# An antibody Fv against a charged helical surface

A surface rich in glutamate, lysine and glutamine is comfortable in water, so a binder must replace the hydrogen bonds it displaces while finding something nonpolar to cover. That was the problem at this mostly helical site on a thiol:disulfide interchange protein from an Oceanospirillaceae bacterium. Every structure and binding outcome here came from prediction, and none was measured.

Target: MESNKMMKTILKLAVIWLMPLTAIAAEYEAGTHYKVLDRPIKSNSDAIIVNEFFGYSCPHCNAFVPALHNWSKQQSDSVRLVEVPVTFGRSWENYAKAYYIGLQLGILEQTHDAMYNAVHVEKRRILSKKALGKFFAEQGVSEADFENAYNSFDLQNKLRQGKNLTVRAKITSVPSMLVNGKYMVDINMAGSPEGMLAVVDYLVAQEQAK

Starting Fv: VH: EVQLQQSGPELVKPGASVKMSCKASGYTLTFYIMHWVKQKPGQGLEWIGYINPLLGNTKYNEKFKGKATLTSDKSSSTAYMELSSLTSEDSAVYYCARGNAMDYWGQGTLVTVSA VL: DIVMTQSPATLSVTPGDRVSLSCRASQSIDDWLHWYRQKSHESPRLLIKYATELESGIPSRFSGSGSGSDFTLSINSVEPEDVGVYYCQNVKDPPFTFGSGTKLEIK

Predicted structure:
Amino acid sequence: MESNKMMKTILKLAVIWLMPLTAIAAEYEAGTHYKVLDRPIKSNSDAIIVNEFFGYSCPHCNAFVPALHNWSKQQSDSVRLVEVPVTFGRSWENYAKAYYIGLQLGILEQTHDAMYNAVHVEKRRILSKKALGKFFAEQGVSEADFENAYNSFDLQNKLRQGKNLTVRAKITSVPSMLVNGKYMVDINMAGSPEGMLAVVDYLVAQEQAK
Amino acid sequence: EVQLQQSGPELVKPGASVKMSCKASGYTLTFYIMHWVKQKPGQGLEWIGYINPLLGNTKYNEKFKGKATLTSDKSSSTAYMELSSLTSEDSAVYYCARGNAMDYWGQGTLVTVSA
Amino acid sequence: DIVMTQSPATLSVTPGDRVSLSCRASQSIDDWLHWYRQKSHESPRLLIKYATELESGIPSRFSGSGSGSDFTLSINSVEPEDVGVYYCQNVKDPPFTFGSGTKLEIK
């Protein structure tokens, strides 16, 4: 009786010790490396949506761009990067408008990197509607097309949707990432931008296996 | 530092074509449109058009449609202008200038059309 | 096309003078106007962008004012190095026309 109980106790302890380890060394833990949202955010897409939360005024976001771009190029068609500009304050909201206007006009590929460059390399302060219009003029956008995009219901809807997603994902710092509406990763939990992408890769793989 | 380095002077015959270059350094070519401007000797400035180097789209002054063709190559960070069917009226200095602010200008390319 | 009319065509001044150069657009261009100086045998140089914004590296003796259709470039104390031709440019709508220029000379 005593030896069988000791054998079962030893087996339980051995199982406990094995559970936190993986053979790959890339296993990450909820609460340590990422957060699990209490209320998952559903999408209408069959793809695994990976959101990056950012702001054009954020120096760490600017520094993260090359790594994120390279990561995105390596993903299969079943994984989509969708960027979300945060609106932590009035100046952040003005930069968020730049993102969505570039998207609406079909020139985001140009304006996304150009805006980061304008803020961080050229040290421009793009803090008003008029300053935004001048930025887009450098991209060849007429005043009329800018005014139409700026005053559009699409812009207002996108700002509202982005703010809603930011709040529901519990985003309080940038850059941060959300995997498939379920798992939030920030720099503090991941230790570095490279670490954040490694955690995201792990979570994407788990979602793909379902 | 931002620089726009233009190709050297051209001496050409009437009816010929010439293609000049504007090489950008110190910034990413595709972040700004590139304007081209004509100045005849002793005269003022005349806007020719612009190109968006990323998208390839152009806007021309109607006066120069059919005369000027704007292109670019982002891999070499260079914008180009070709002038066709040259006449003595095309003898001028031609400038490239960056962005809608035109904050940086090339040094100019002199084109002389001589019979 | 928007016609940009500059006056005077030539302005002869003494160093230290305060001068004003005029530019009129044939229709409203709001503040979408730039000012340039071109010295002899040089490329134009941006002085003032968007009617009133002093370009980085341009001396504070230069200033721009106006909006709509009437614009002014001011030099509050002319220096010998300010000799050249000054151009205004419409940058609101293509064609992005230039004015005919004002030649600034030292007496």

Numbering runs sequentially along each chain. Binder residues are marked HC (heavy chain) or LC (light chain), and unmarked residues are the target's. Each mutant was built on the best design so far, the parent sequence.

## Around Lys134 and Glu138

The first mutant combined HC Gly99→Leu with LC Tyr50→Phe. The glycine, in CDR-H3, grazed Glu138, and the tyrosine lay against Lys134. Predicted binding strength seemed far lower than for the parent sequence. No reliable bound arrangement emerged. Leucine may have crowded the loop, although the lost hydroxyl could also have mattered.

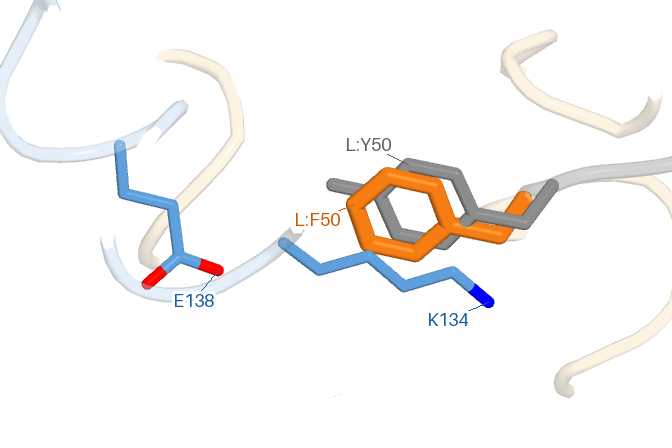
LC Tyr50→Phe near Lys134 and Glu138, with the old side chain gray, the new one orange and target residues blue, as in all close-ups. Here and below, any dashes link polar atoms that lie close in one sampled model; a bond that most other predictions lack is treated as absent in the text.

HC Gly99→Leu was next paired with LC Tyr50→Val and LC Glu53→Lys. In CDR-L2, the tyrosine covered Lys134 while the glutamate formed a salt bridge to it. Carrying these substitutions, the Fv was predicted to be a much weaker binder. Its placement was uncertain. Lysine facing lysine probably repelled, but the leucine shared with the previous mutant was also suspect.

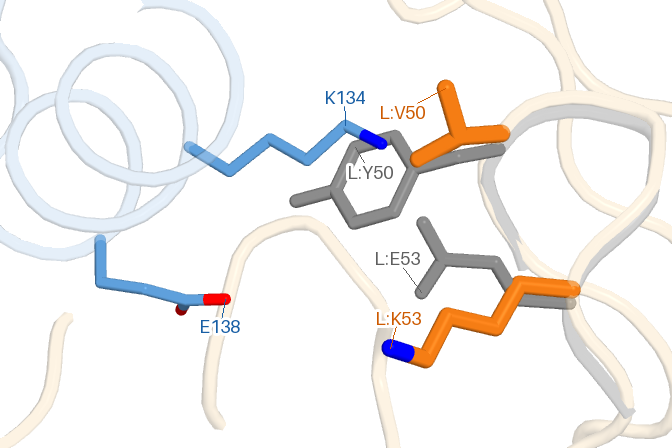
LC Glu53→Lys and LC Tyr50→Val, overlaid on the parent's pose, with Lys134 and Glu138.

## The Glu138–Glu143 stretch and its neighbors

HC Ile33→Val came with LC Lys92→Tyr. The isoleucine hydrogen-bonded to Glu138, backbone to backbone, and rested against Gln139 and Gly140; the lysine paired with Glu143. Placed in the parent sequence, these substitutions shifted predicted binding very unfavorably. The complex could not be modelled with confidence. Valine offers less surface and tyrosine no positive charge, and either loss might have been responsible.

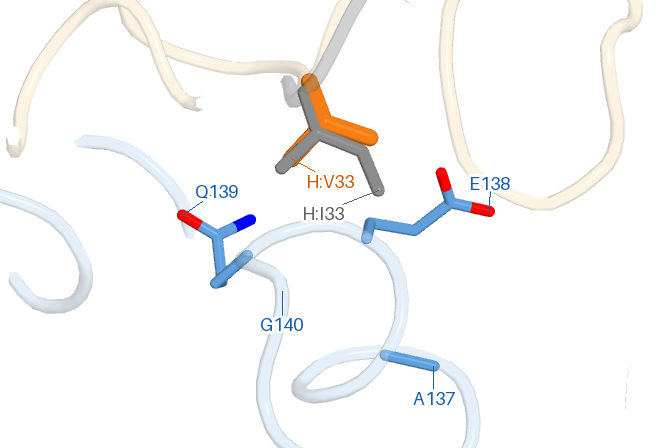
HC Ile33→Val, superimposed on the parent's pose, beside Ala137, Glu138, Gln139 and Gly140.

Another mutant joined HC Leu54→Met, HC Ala101→Ser and LC Asp31→Gly. The leucine touched Gln110, the alanine's backbone hydrogen-bonded to Glu138, and the aspartate formed salt bridges with Lys130 and Lys134. Computed binding after these substitutions was far weaker. With no dependable structure to inspect, the missing carboxylate was a plausible but unproven cause.

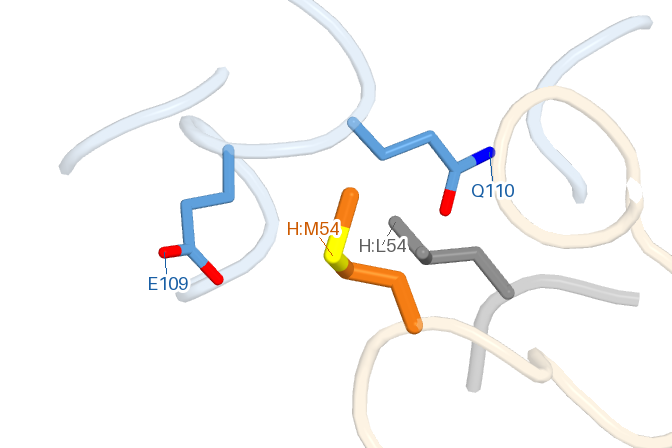
HC Leu54→Met beside Glu109 and Gln110.

## The Glu109–Asn117 helix and the Gly140 turn

HC Phe31→Leu was combined with HC Leu54→Trp. The phenylalanine lay across Asp113, Ala114 and Asn117, with a backbone hydrogen bond to Gln139, while the leucine met Gln110. Once both substitutions were made, the modelled interaction was strengthened, and this mutant became the parent sequence. HC Leu31 kept its predecessor's contacts, and HC Trp54 reached Glu109 as well as Gln110. A broad ring may suit the methylene stretches of those side chains, though its contribution was not isolated.

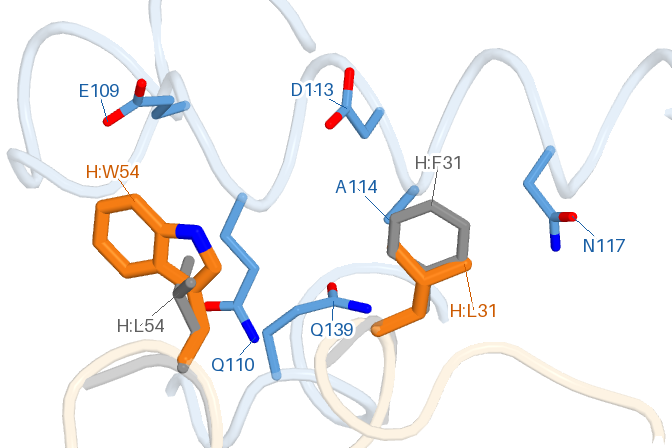
HC Phe31→Leu and HC Leu54→Trp with Glu109, Gln110, Asp113, Ala114, Asn117 and Gln139.

HC Tyr50→Gly and LC Lys92→Arg followed. The tyrosine hydrogen-bonded to the Gly140 backbone, and the lysine formed a salt bridge with Glu143. Predicted binding strength appeared far below that of the parent sequence. No trustworthy pose was found. Arginine preserved the charge, making loss of the tyrosine side chain the likelier cause, although arginine's shape might also have fitted poorly.

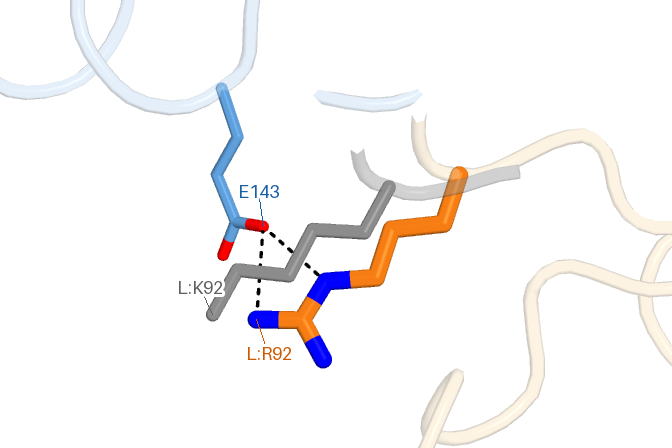
LC Lys92→Arg next to Glu143.

The next mutant carried HC Leu31→Phe, HC Trp54→Phe and LC Val91→Thr. The leucine covered Asp113, Ala114 and Asn117, the tryptophan covered Glu109 and Gln110, and the valine had no lasting target contact. So changed, the Fv was predicted to be a stronger binder, and it became the parent sequence. Both phenylalanines kept the existing contacts, and LC Thr91 made no persistent ones. Glu138 lost its contact with the HC Asn100 side of CDR-H3, where packing ceased, and its hydrogen bond to the HC Ala101 backbone. The contacts did not explain the gain.

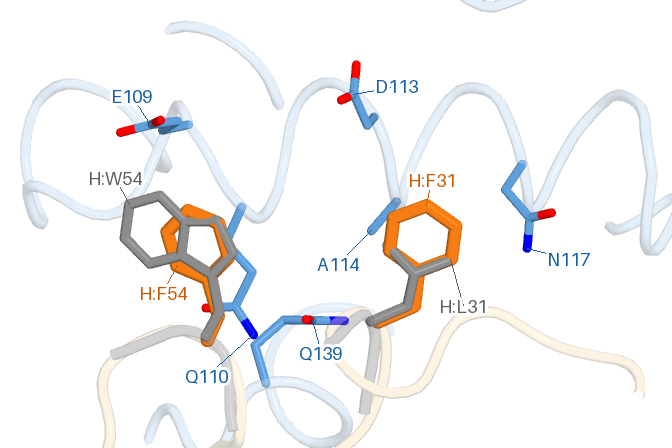
HC Leu31→Phe and HC Trp54→Phe with Glu109, Gln110, Asp113, Ala114, Asn117 and Gln139.

## CDR-H1 and CDR-L1

HC Phe31→Asp was made with HC Tyr32→Pro. The phenylalanine sat on the helix around Ala114, while the tyrosine hydrogen-bonded to Glu122 and lay against it and Glu138. In the parent sequence, this pair moved predicted binding sharply for the worse. The binding geometry was unresolved. Aspartate near Asp113 could have been repelled, and proline would have removed the hydroxyl and constrained the loop.

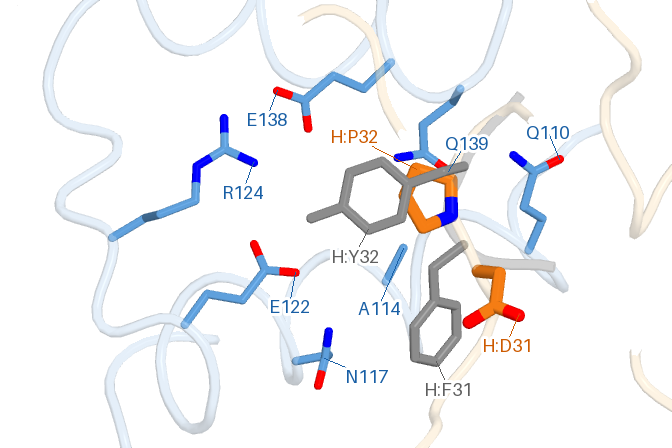
HC Phe31→Asp and HC Tyr32→Pro amid Gln110, Ala114, Asn117, Glu122, Arg124, Glu138 and Gln139.

HC Thr30→His accompanied LC Trp32→His. The threonine's backbone hydrogen-bonded to Gln110; the tryptophan spanned Lys134 and Ala137 and hydrogen-bonded to Glu143. Binding after these substitutions was predicted to be much weaker. The Fv had no convincing placement. Histidine was perhaps too small to stand in for tryptophan, whereas the backbone bond could in principle have survived.

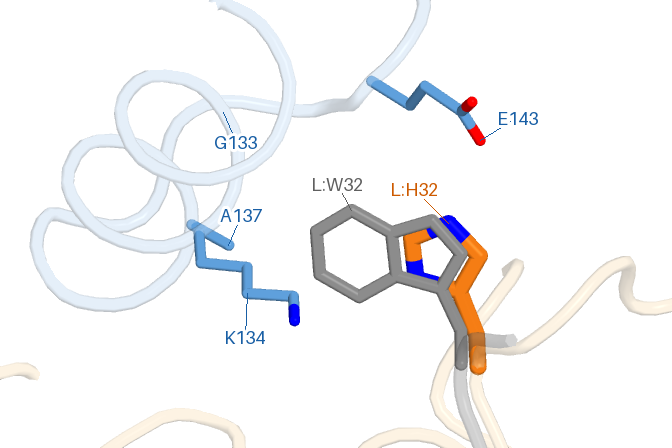
LC Trp32→His with Gly133, Lys134, Ala137 and Glu143.

## CDR-H3 and CDR-H2

HC Asn100→Ala was coupled with HC Met102→Phe. The asparagine touched Ala137 and hydrogen-bonded to Glu138 through its backbone, while the methionine had no consistent target contact. With both in place, the computed interaction was strengthened, and the mutant became the parent sequence. HC Ala100 kept the backbone bond and nestled against Glu138 as well as Ala137. A small side chain may have allowed a closer approach, or HC Phe102, itself without steady target contact, may have supported the loop.

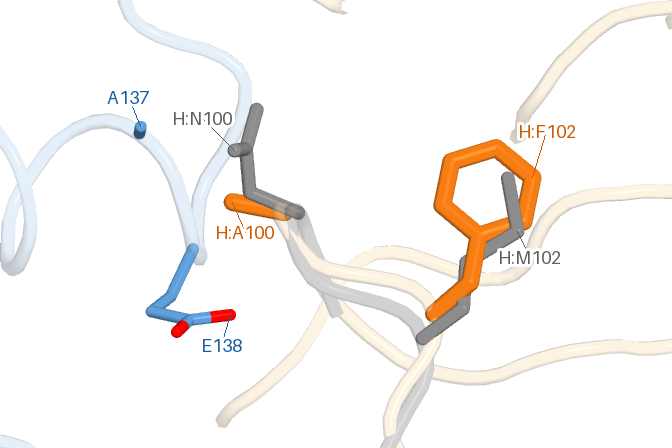
HC Asn100→Ala and HC Met102→Phe with Ala137 and Glu138.

HC Asn52→Tyr was then tried with HC Ala100→Tyr. The asparagine hydrogen-bonded to Gln110 and the Gln139 backbone, and the alanine sat against Ala137 and Glu138. Binding strength, as modelled, seemed far lower than for the parent sequence. No credible complex formed. Either bulky ring could have held the proteins apart.

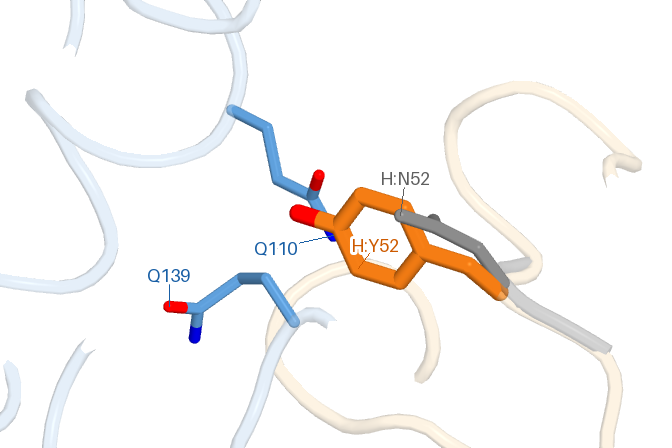
HC Asn52→Tyr, laid onto the parent's pose, with Gln110 and Gln139.

## The heavy chain between Gln110 and Gly140

One mutant brought together HC Ile33→Asp, HC Tyr50→His and HC Phe54→Leu. The isoleucine lined Glu138 through Gly140, the tyrosine touched and hydrogen-bonded to Gly140, and the phenylalanine covered Glu109 and Gln110. Bearing these substitutions, the Fv was expected to be a far weaker binder. Its orientation was ill-defined. A carboxylate beside Glu138 was probably unwelcome, and both other replacements shortened the binder's reach.

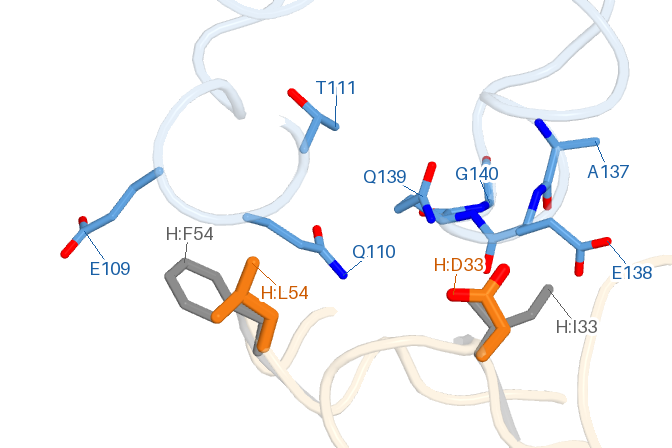
HC Ile33→Asp and HC Phe54→Leu, overlaid on the parent's pose, with Glu109, Gln110, Thr111 and Ala137 through Gly140.

HC Phe54→Leu also appeared with HC Tyr32→Leu and HC Ile33→Leu. These replaced the ring over Glu109 and Gln110, the hydrogen-bond partner of Glu122, and the side chain along Glu138 through Gly140. Introduced into the parent sequence, they shifted predicted binding very unfavorably. No reliable model resulted. The starting design had docked with HC Leu54, so the lost hydroxyl or altered branching in CDR-H1 seemed more suspect.

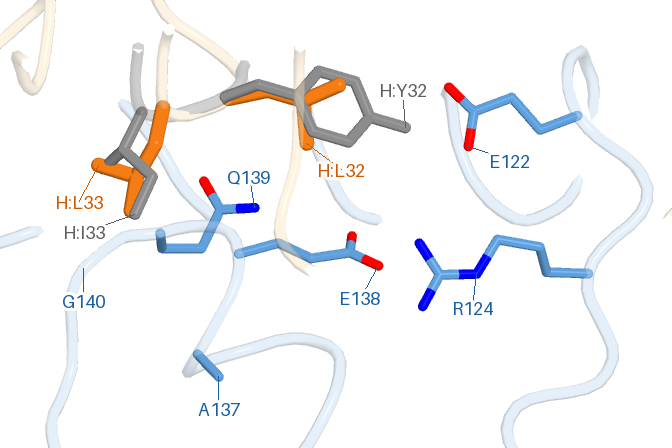
HC Ile33→Leu and HC Tyr32→Leu with Glu122, Arg124 and Ala137 through Gly140.

HC Phe31→Tyr was paired with HC Asn52→Thr. The phenylalanine covered Asp113, Ala114 and Asn117, and the asparagine bridged Gln110 and the Gln139 backbone. Predicted binding after these substitutions was far weaker. HC Tyr31 retained the old contacts, but HC Thr52 only brushed Gln139 and Gly140, without asparagine's hydrogen bonds. HC Thr30 also lost its bond to Gln110, and HC Ile33 no longer lay against Glu138 or Gly140. Removing the amide probably loosened this whole region, although the added hydroxyl was not tested alone.

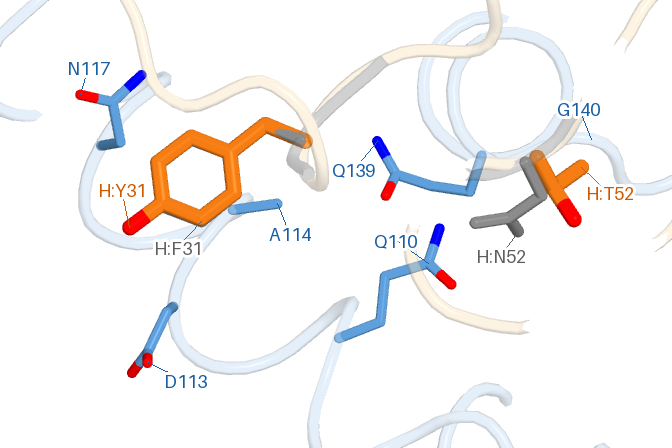
HC Phe31→Tyr and HC Asn52→Thr with Gln110, Asp113, Ala114, Asn117, Gln139 and Gly140.

## What the predictions favored

The best design carried HC Leu54→Phe, HC Asn100→Ala, HC Met102→Phe and LC Val91→Thr. Its interface was confidently modelled, and its predicted binding was far stronger than at the start.

Best design: VH: EVQLQQSGPELVKPGASVKMSCKASGYTLTFYIMHWVKQKPGQGLEWIGYINPFLGNTKYNEKFKGKATLTSDKSSSTAYMELSSLTSEDSAVYYCARGAAFDYWGQGTLVTVSA VL: DIVMTQSPATLSVTPGDRVSLSCRASQSIDDWLHWYRQKSHESPRLLIKYATELESGIPSRFSGSGSGSDFTLSINSVEPEDVGVYYCQNTKDPPFTFGSGTKLEIK

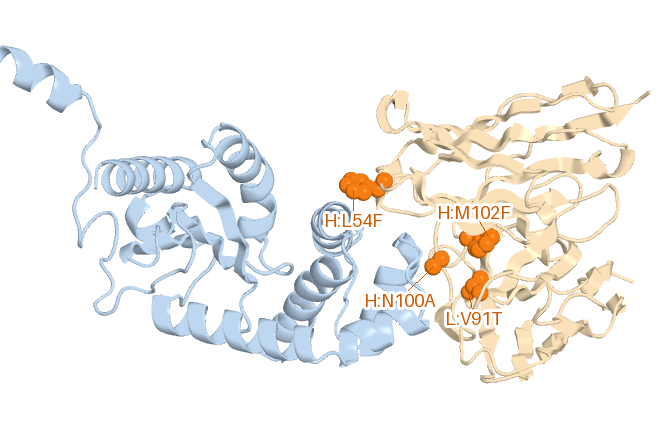
The complete complex, with the target pale blue, the binder pale orange and side chains that differ from the start as orange spheres.

Because substitutions came in groups, individual preferences remained inferences. Along the Glu109–Asn117 helix, the predictions favored an aromatic ring at HC 54 and phenylalanine or leucine at HC 31. Around Ala137–Gly140, they favored isoleucine at HC 33, glycine at HC 99 and a small residue at HC 100. Hydrogen bonds from HC Asn52, HC Tyr32 and HC Tyr50 anchored this surface.

On the light chain, they favored keeping LC Asp31 and LC Glu53 acidic opposite Lys134, LC Lys92 opposite Glu143, and the rings of LC Trp32 and LC Tyr50 over Lys134. The changes to avoid, by these predictions, were adding bulk at HC 99 or HC 100, placing acids at HC 31 or HC 33, breaking the salt bridges, and replacing the amide at HC 52.